Redesigning an antibody against KlcA

The target was the antirestriction protein KlcA from Escherichia coli.

Target sequence: MNTQDQPVTASLVAEAQRLDFLPTYFGPRLMMRGEALVYAWLRRLCERYNGAYWHYYTLSDGGFYLAPDLAERLEIEVDGNGFRGELSADAAGIVATLFALGQLAAEIAGTDAADALIDRYHFLRGFAAGHPEAAAIYRAID

Starting antibody Fv, with heavy (H:) and light (L:) chains each numbered sequentially: VH: QVQLVQSGAEVKKPGASVKVSCKASGYTFTDYTMNWVRQAPGQGLEWMGEIKKRSGVTYYDEKFQGRVTMTRDTSISTAYMELSRLRSDDTAVYYCARSKGRWDESFDYWGQGTTVTVSS VL: DIQMTQSPSFLSASVGDRVTITCRASQSVNNEVAWYQQKPEKAPKRLIYKASSLQSGVPSRFSGSGSGTEFTLTISSLQPEDFATYYCQQGFMPPFTFGQGTKLEIK

Predicted starting complex, target first:
Amino acid sequence: MNTQDQPVTASLVAEAQRLDFLPTYFGPRLMMRGEALVYAWLRRLCERYNGAYWHYYTLSDGGFYLAPDLAERLEIEVDGNGFRGELSADAAGIVATLFALGQLAAEIAGTDAADALIDRYHFLRGFAAGHPEAAAIYRAID
Amino acid sequence: QVQLVQSGAEVKKPGASVKVSCKASGYTFTDYTMNWVRQAPGQGLEWMGEIKKRSGVTYYDEKFQGRVTMTRDTSISTAYMELSRLRSDDTAVYYCARSKGRWDESFDYWGQGTTVTVSS
Amino acid sequence: DIQMTQSPSFLSASVGDRVTITCRASQSVNNEVAWYQQKPEKAPKRLIYKASSLQSGVPSRFSGSGSGTEFTLTISSLQPEDFATYYCQQGFMPPFTFGQGTKLEIK
Repeated sequence: MNTQDQPVTASLVAEAQRLDFLPTYFGPRLMMRGEALVYAWLRRLCERYNGAYWHYYTLSDGGFYLAPDLAERLEIEVDGNGFRGELSADAAGIVATLFALGQLAAEIAGTDAADALIDRYHFLRGFAAGHPEAAAIYRAID
Repeated sequence: QVQLVQSGAEVKKPGASVKVSCKASGYTFTDYTMNWVRQAPGQGLEWMGEIKKRSGVTYYDEKFQGRVTMTRDTSISTAYMELSRLRSDDTAVYYCARSKGRWDESFDYWGQGTTVTVSS
Repeated sequence: DIQMTQSPSFLSASVGDRVTITCRASQSVNNEVAWYQQKPEKAPKRLIYKASSLQSGVPSRFSGSGSGTEFTLTISSLQPEDFATYYCQQGFMPPFTFGQGTKLEIK
């Protein structure tokens, strides 16, 4: 995909369509684990996180992400690469979703379902390049 | 080296409160999350909640929400757990236990335990 | 909440035996399981973390395995000092729940 031809846009999933989101993007077999991994990753990345309502976003290229409905900026700390910085709740959600997708794909490596998750990962990573906080997102996931 | 030393045994009447202390030594106190786990006589282990290592944000098991308060004083490396409106089924040994936090939510060092007896 | 179910609840074995204790999670907990040994009137002691990592200072006869929902603690050659109660615990998502325990008696 060439990000220079047309910008990838994010769309908030309306309340009426929320029930279809997780099965569509994680698949019906993995949706509960996928969702749990996203939440567990934000809890791991952000010590102050203590639960929230989560928004679902679809991307125009077929990616997706989840983000907590929080107004404050979140301090994100990644143990493996030493990143520490503040991100908006939207950017923190993108980071948590990328980590969850990477972990889930590795758990089921060698399956068609893993290939689909890898595609979702790359779509979201590509979307992040155009995000206002792109530099911080890419340092967090490095 | 790493040591968690808890306050002594307590005998309380129903309706009272108890505050158990846990003094840490041998490590940087704010590098680890403090957890509280209790064990009723002859029973298993029950996680009660945590106070997170850097922020001091607390998270309690729903079972104890509204009756438990976890605090700390980082200047003296001491954590506290207070349980209010005590009932006879709160009779237990109360442990403090540390965890690395977000990357390892298991408990590598434990206090010696504090026996709290609630009787009329 | 994630339920952790141990089996057996009681186990009797002889010195030198190979002993296996199992723990089932009600949903996947990845590899986020720890095992503890508790002797009477003592605090629990962590033996294993992250399903299979041996705590420093724990004898190599102790081992752990599993992922997802099924986990085992194995003692390869039981010693008299291994008389204790053993607990599994998940660290995947709060509340960080424990199994009900396995009492190991040595014949």

Every structure and outcome here was predicted by computer, and none was measured.

The first candidate changed H:lysine 52 to tyrosine, H:tyrosine 59 to serine and L:asparagine 30 to tyrosine. H:Lys52 had hydrogen-bonded to the target's backbone at Glu47 and Tyr49, H:Tyr59 had rested on target Asn50, and L:Asn30 had hydrogen-bonded to target Arg33. By the score, it was inferior to the starting design, which served as the reference, or best design so far. No reliable binding arrangement emerged, so the cause remained open.

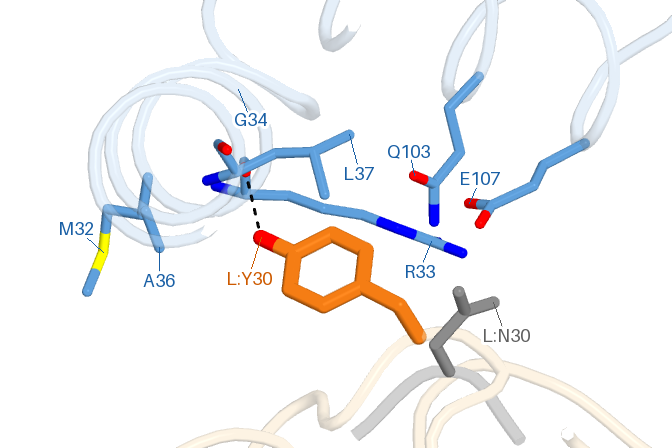
L:asparagine 30 to tyrosine, with the old side chain gray, the new one orange, and target residues including Arg33, Gln103 and Glu107 blue. These views use one predicted model apiece and draw its polar contacts as dashes; a bond that most other predictions lack is treated as absent in the text.

Next came H:glutamate 50 to tryptophan, H:lysine 53 to histidine and H:tryptophan 103 to aspartate. H:Glu50 had formed a salt bridge with target Arg43, H:Lys53 had grazed target Glu47, and H:Trp103 had lain against target Arg44 and Asp79. This candidate also scored as inferior, and its position on KlcA was uncertain. Losing a charge pair and a broad aromatic contact together may have been costly.

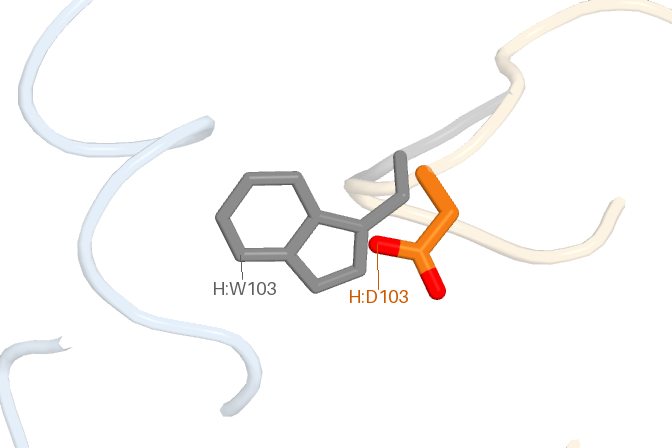
H:tryptophan 103 to aspartate, with the old binder overlaid on the new pose.

The third candidate changed only H:arginine 102 to tryptophan. In the heavy chain's third binding loop, the arginine had leaned on target Arg44 and formed a salt bridge with target Glu77. The result was inferior by the score. Tryptophan cannot make that bridge, but without a dependable model of the complex, this explanation stayed tentative.

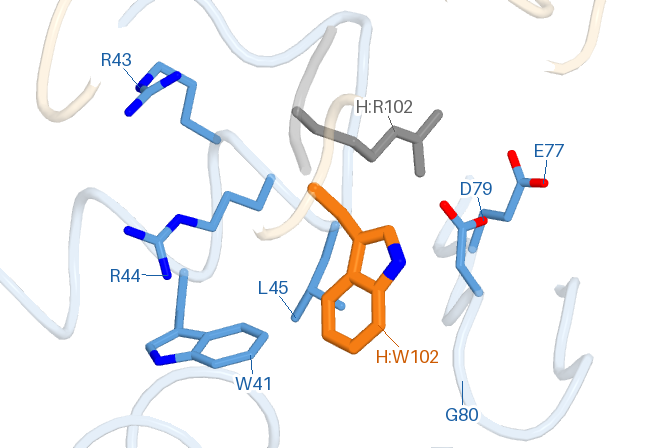
H:arginine 102 to tryptophan, near target Trp41, Arg44 and Glu77.

Another candidate combined H:lysine 52 to leucine, H:serine 55 to asparagine and L:phenylalanine 92 to glutamine. Both heavy-chain residues had hydrogen-bonded to target Glu47, while L:Phe92 had covered Leu37 and Ala40 on a target helix. The score marked it inferior, and the antibody could not be placed with confidence. A polar glutamine may have suited that hydrophobic patch poorly, though its effect was not isolated.

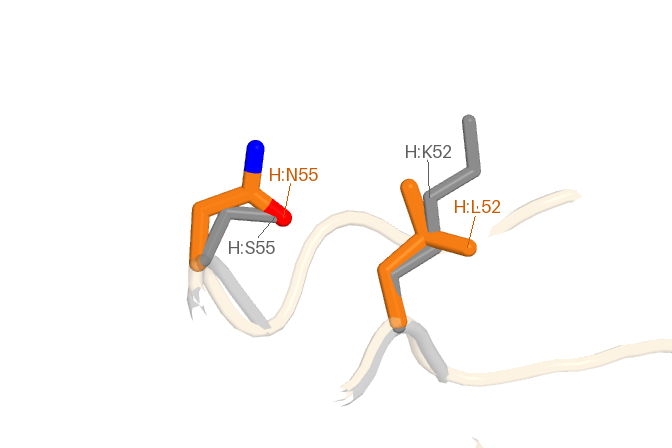
H:lysine 52 to leucine and H:serine 55 to asparagine, with the old binder superimposed on the new pose.

L:phenylalanine 92 to isoleucine was then tried alone, altering the same contact with target Leu37 and Ala40. It proved inferior by the score and gave no trustworthy pose. Since isoleucine is also hydrophobic, the reach or flat shape of the ring probably mattered.

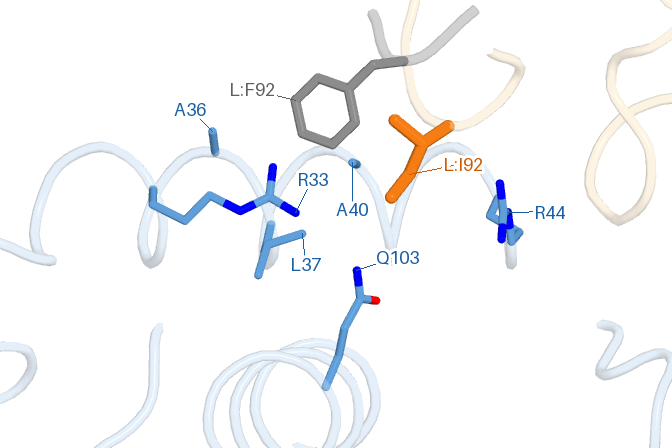
L:phenylalanine 92 to isoleucine, beside target Leu37, Ala40 and Arg44.

The sixth candidate carried H:lysine 53 to arginine, H:serine 55 to aspartate and L:serine 28 to glutamine. H:Lys53 had brushed target Glu47, H:Ser55 had hydrogen-bonded to it, and L:Ser28 had hydrogen-bonded to target Arg33. It was inferior by the score, with its binding geometry unresolved. One possible reason was repulsion between the new aspartate and target Glu47, both negatively charged.

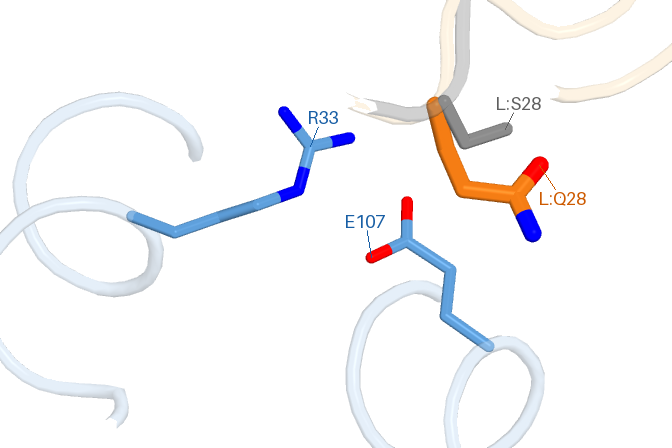
L:serine 28 to glutamine, with target Arg33 and Glu107 and the old binder overlaid on the new pose.

H:arginine 54 to glutamine followed, in the heavy chain's second binding loop. The arginine had made salt bridges with target Glu75 and Glu77, close to the positive charge of target Arg84, and its backbone had hydrogen-bonded to target Glu47. This candidate was superior by the score and became the reference.

H:Gln54 kept the backbone bond and settled against target Glu47. The gain came despite losing both salt bridges and some contacts elsewhere, including the bond from L:Asn30 to target Arg33. Relief from repulsion by target Arg84 may have outweighed these losses. Surface salt bridges often contribute little, because water already accommodates the separate charges well.

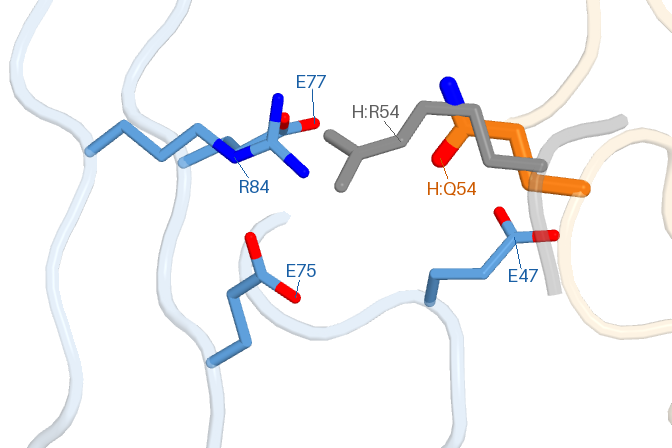
H:arginine 54 to glutamine, among target Glu47, Glu75, Glu77 and Arg84.

On this background, H:arginine 102 to tryptophan was tried again. Here the arginine had formed salt bridges with target Glu47 and Glu77 and hydrogen-bonded to the backbone of target Arg44. The score was about level with the reference, so the replacement was not kept. The tryptophan lay against target Trp41 and Arg44, and neighboring H:Trp103 gained a hydrogen bond to target Asp79, perhaps offsetting the lost charge pairs. The same replacement had been harmful earlier, so its effect depended on the surrounding sequence.

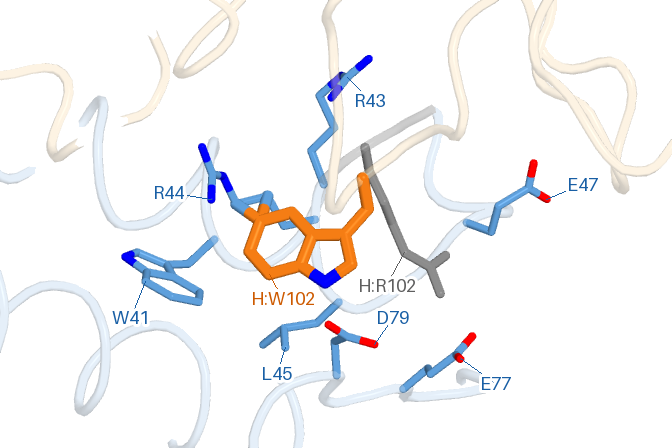
H:arginine 102 to tryptophan, with target Trp41, Arg44, Glu47 and Glu77.

The ninth candidate changed H:glutamine 54 to arginine, H:glutamate 105 to aspartate and L:asparagine 30 to leucine. In the reference, H:Gln54 touched target Glu47, H:Glu105 paired with target Arg43, and L:Asn30 hydrogen-bonded to target Gln103. By the score, the combination was inferior. H:Asp105 preserved the salt bridge, while L:Leu30 touched target Gln103 without a hydrogen bond. H:Arg54 paired with target Glu75 but again approached target Arg84, making it a likely contributor given the earlier single replacement.

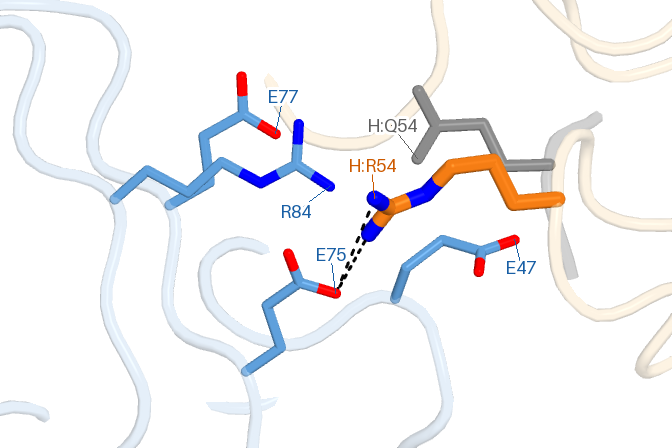
H:glutamine 54 to arginine, near target Glu47, Glu75 and Arg84.

L:asparagine 31 to serine altered a residue with no consistent target contact. The score was essentially unchanged, and the reference stayed. Serine made no lasting contact either, which suggested that this position contributed little directly, although some contacts shifted elsewhere.

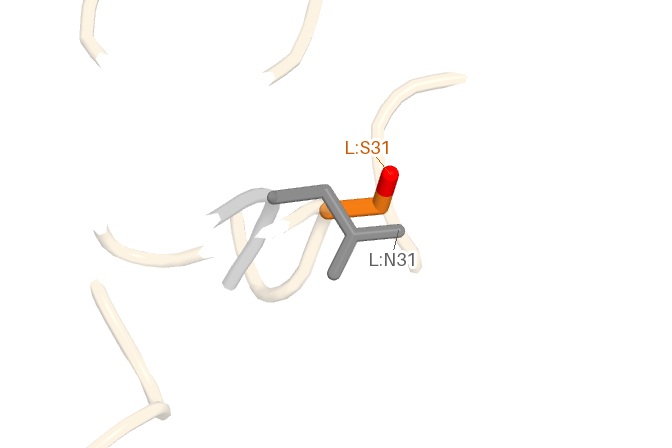
L:asparagine 31 to serine, with no target residue near enough to draw.

The next candidate brought together H:lysine 52 to leucine, H:arginine 102 to proline and H:glutamate 105 to asparagine. H:Lys52 had bonded to the target's backbone while sitting near the like charge of target Arg43. H:Arg102 had paired with target Glu47 and Glu77, and H:Glu105 with target Arg43. The candidate was far superior by the score, and all three replacements entered the reference.

H:Leu52 rested on target Glu47. H:Pro102 fitted against target Arg44 and hydrogen-bonded to it through its own backbone, while H:Asn105 only skimmed target Arg43 and Arg44. Nearby, H:Tyr59 gained contact with target Arg43. Removing the lysine's repulsion and stiffening the loop with proline could both have helped, but no replacement could be credited alone. Once again, predicted binding improved while salt bridges disappeared.

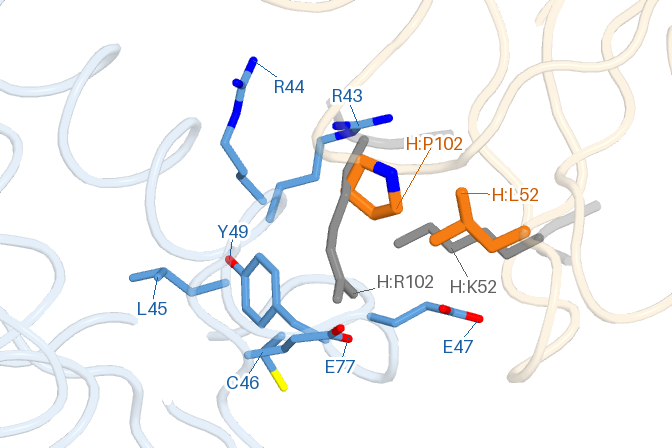
H:arginine 102 to proline and H:lysine 52 to leucine, around target Arg43, Arg44 and Glu47.

L:proline 94 to glutamate changed a residue in the light chain's third binding loop that had rested against target Arg43. The candidate roughly tied with the reference and was set aside. The glutamate formed a salt bridge with target Arg43, but H:Glu50 lost its own bridge to that residue. The target arginine seemed to have traded partners for no net benefit.

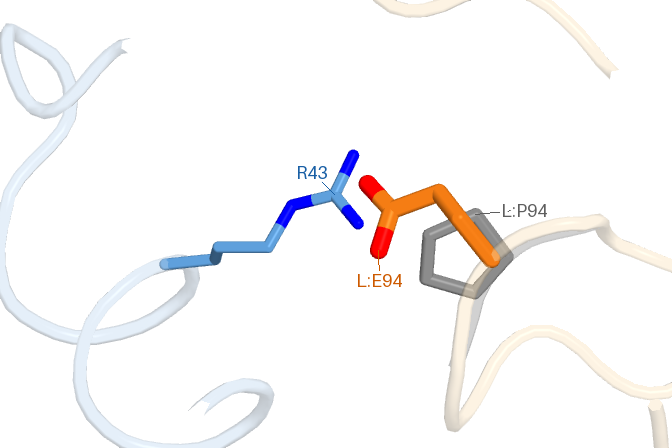
L:proline 94 to glutamate, beside target Arg43.

The thirteenth candidate changed H:glutamate 50 to arginine, H:proline 102 to glutamate and L:glutamate 32 to tryptophan. H:Glu50 and L:Glu32 had formed salt bridges with target Arg43 and Arg44, respectively, and H:Pro102 had touched the latter. It scored as far inferior, with no credible placement on the target. Plausibly, the two target arginines tolerated losing their acidic partners poorly, especially when one partner became positive.

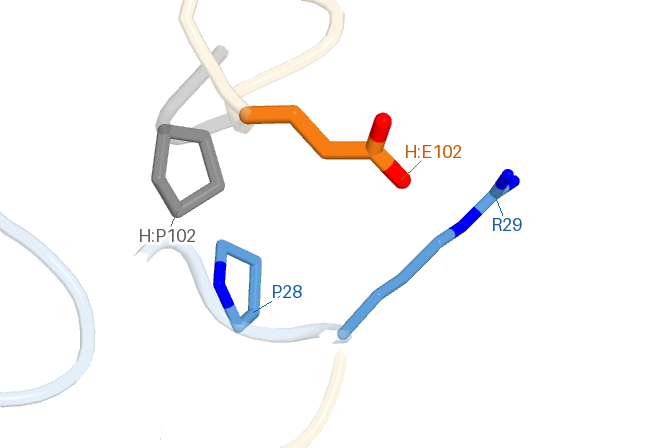
H:proline 102 to glutamate, with target Pro28 and Arg29 and the old binder superimposed on the new pose.

Then came H:asparagine 105 to tyrosine, L:serine 28 to glutamine and L:glutamate 32 to tryptophan. H:Asn105 had lightly touched target Arg43 and Arg44, L:Ser28 had contacted target Arg33 and Glu107, and L:Glu32 had paired with target Arg44. This set, too, was far inferior by the score, and its pose was unreliable. All three side chains grew, so crowding was possible. The loss of L:Glu32, shared with the preceding candidate, was another suspect.

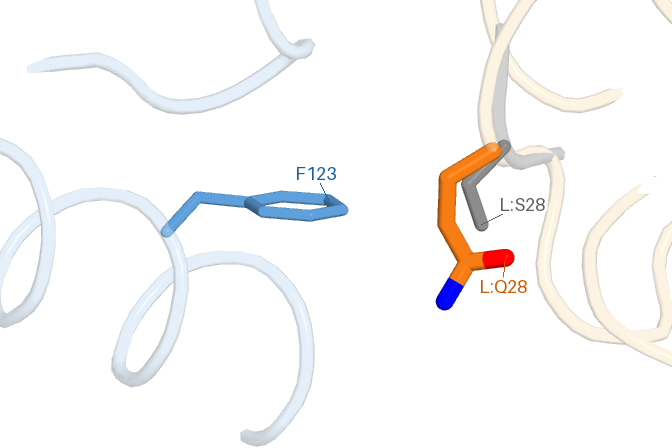
L:serine 28 to glutamine, with target Phe123 and the old binder overlaid on the new pose.

Another set comprised H:glutamine 54 to arginine, H:tryptophan 103 to glutamate and L:asparagine 30 to threonine. H:Gln54 had contacted target Glu47, and L:Asn30 target Gln103. H:Trp103 had nestled among target Trp41, Arg44, Leu45, Val78 and Asp79, hydrogen-bonding to the target's backbone at Arg44 and Glu77. The score rated the candidate far inferior. No convincing complex was predicted, but glutamate would be unlikely to fill the tryptophan's partly hydrophobic niche and might be repelled by target Asp79. The returning H:Arg54 may have added to the cost.

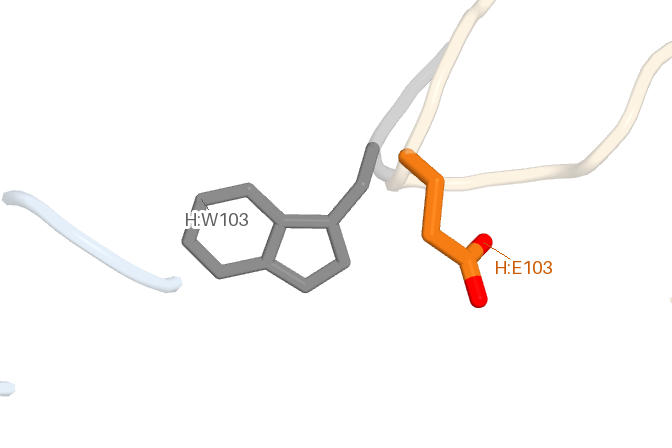
H:tryptophan 103 to glutamate, with the old binder laid over the new pose.

The sixteenth candidate changed H:leucine 52 to arginine, H:proline 102 to asparagine and L:proline 94 to aspartate. The old residues had lain against target Glu47, Arg44 and Arg43, respectively. Superior by the score, it became the reference with all three replacements.

H:Arg52 hydrogen-bonded to the target's backbone at Arg43, Cys46 and Glu47, where a helix gives way to a loop. Helix ends like this expose carbonyl oxygens, and arginine can reach several at once, which may explain why it suited a site where lysine had been dispensable. H:Asn102 kept the backbone bond to target Arg44 and added a bond to that residue's backbone. L:Asp94 took over the salt bridge to target Arg43 from H:Glu50. A similar exchange had been neutral with glutamate, so the new hydrogen bonds were an appealing, though unproven, explanation.

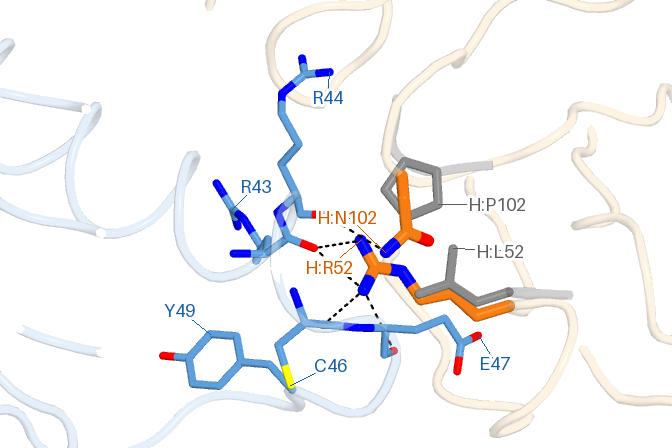
H:leucine 52 to arginine and H:proline 102 to asparagine, around target Arg43, Arg44, Cys46 and Glu47.

The next candidate changed H:arginine 52 to lysine, H:glutamine 54 to arginine and L:aspartate 94 to proline, restoring the starting residues there. H:Arg52 had gripped the target's backbone, H:Gln54 had bonded to target Glu47, and L:Asp94 had paired with target Arg43. It was far inferior by the score. H:Glu50 recovered its salt bridge, but H:Lys52 sat near target Arg43 and H:Arg54 near target Arg84. These like-charge encounters, along with the lost bonds to the target's backbone at Arg43 and Cys46, probably contributed.

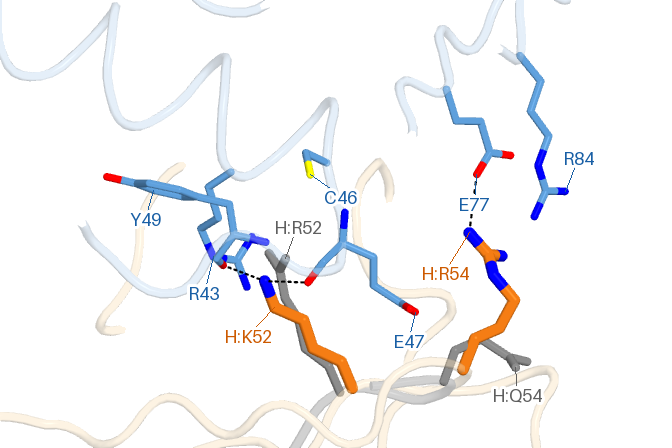
H:arginine 52 to lysine and H:glutamine 54 to arginine, with target Arg43, Glu47, Glu77 and Arg84.

The best design overall was the sixteenth candidate, which differed from the start by carrying H:Arg52, H:Gln54, H:Asn102, H:Asn105 and L:Asp94. It was far superior to the starting antibody by the score, and its interface was predicted with confidence.

Final sequence: VH: QVQLVQSGAEVKKPGASVKVSCKASGYTFTDYTMNWVRQAPGQGLEWMGEIRKQSGVTYYDEKFQGRVTMTRDTSISTAYMELSRLRSDDTAVYYCARSKGNWDNSFDYWGQGTTVTVSS VL: DIQMTQSPSFLSASVGDRVTITCRASQSVNNEVAWYQQKPEKAPKRLIYKASSLQSGVPSRFSGSGSGTEFTLTISSLQPEDFATYYCQQGFMDPFTFGQGTKLEIK

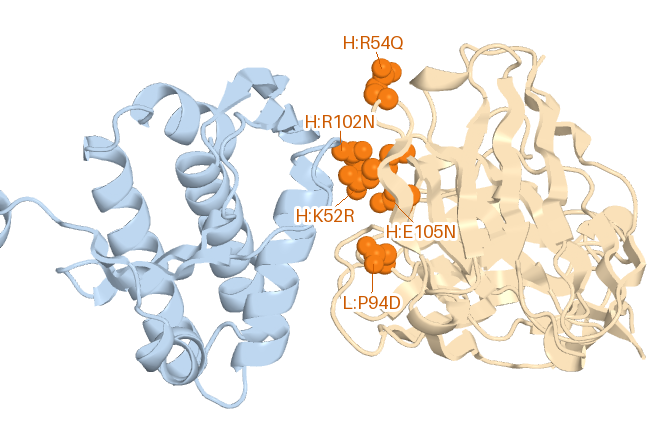
The whole final complex, with KlcA pale blue, the antibody pale orange, and side chains that differ from the start as orange spheres.

The predictions favored a binder built around the target's stretch from Arg43 to Glu47. That meant hydrogen-bond donors for the target's backbone, supplied by H:Arg52 and H:Asn102, a small polar H:Ser55 beside target Glu47, and a neutral H:Gln54, the only replacement shown to help alone. Large aromatic side chains were favored at H:Trp103, by target Trp41 and Leu45, and at L:Phe92, over target Leu37. The leading designs also kept acidic partners for the target's arginines: L:Glu32 for Arg44, and H:Glu50 or L:Asp94 for Arg43, while H:105 could be neutral.

The predictions argued most directly against arginine at H:54, near target Arg84, and against giving up the ring at L:92. With less certainty, because the replacements came in groups, they also disfavored lysine at H:52, an acid at H:103 or H:55, and bulky substitutes for H:Glu50 or L:Glu32. Overall, close fit, backbone hydrogen bonds and distance between like charges appeared to serve predicted binding better than extra salt bridges.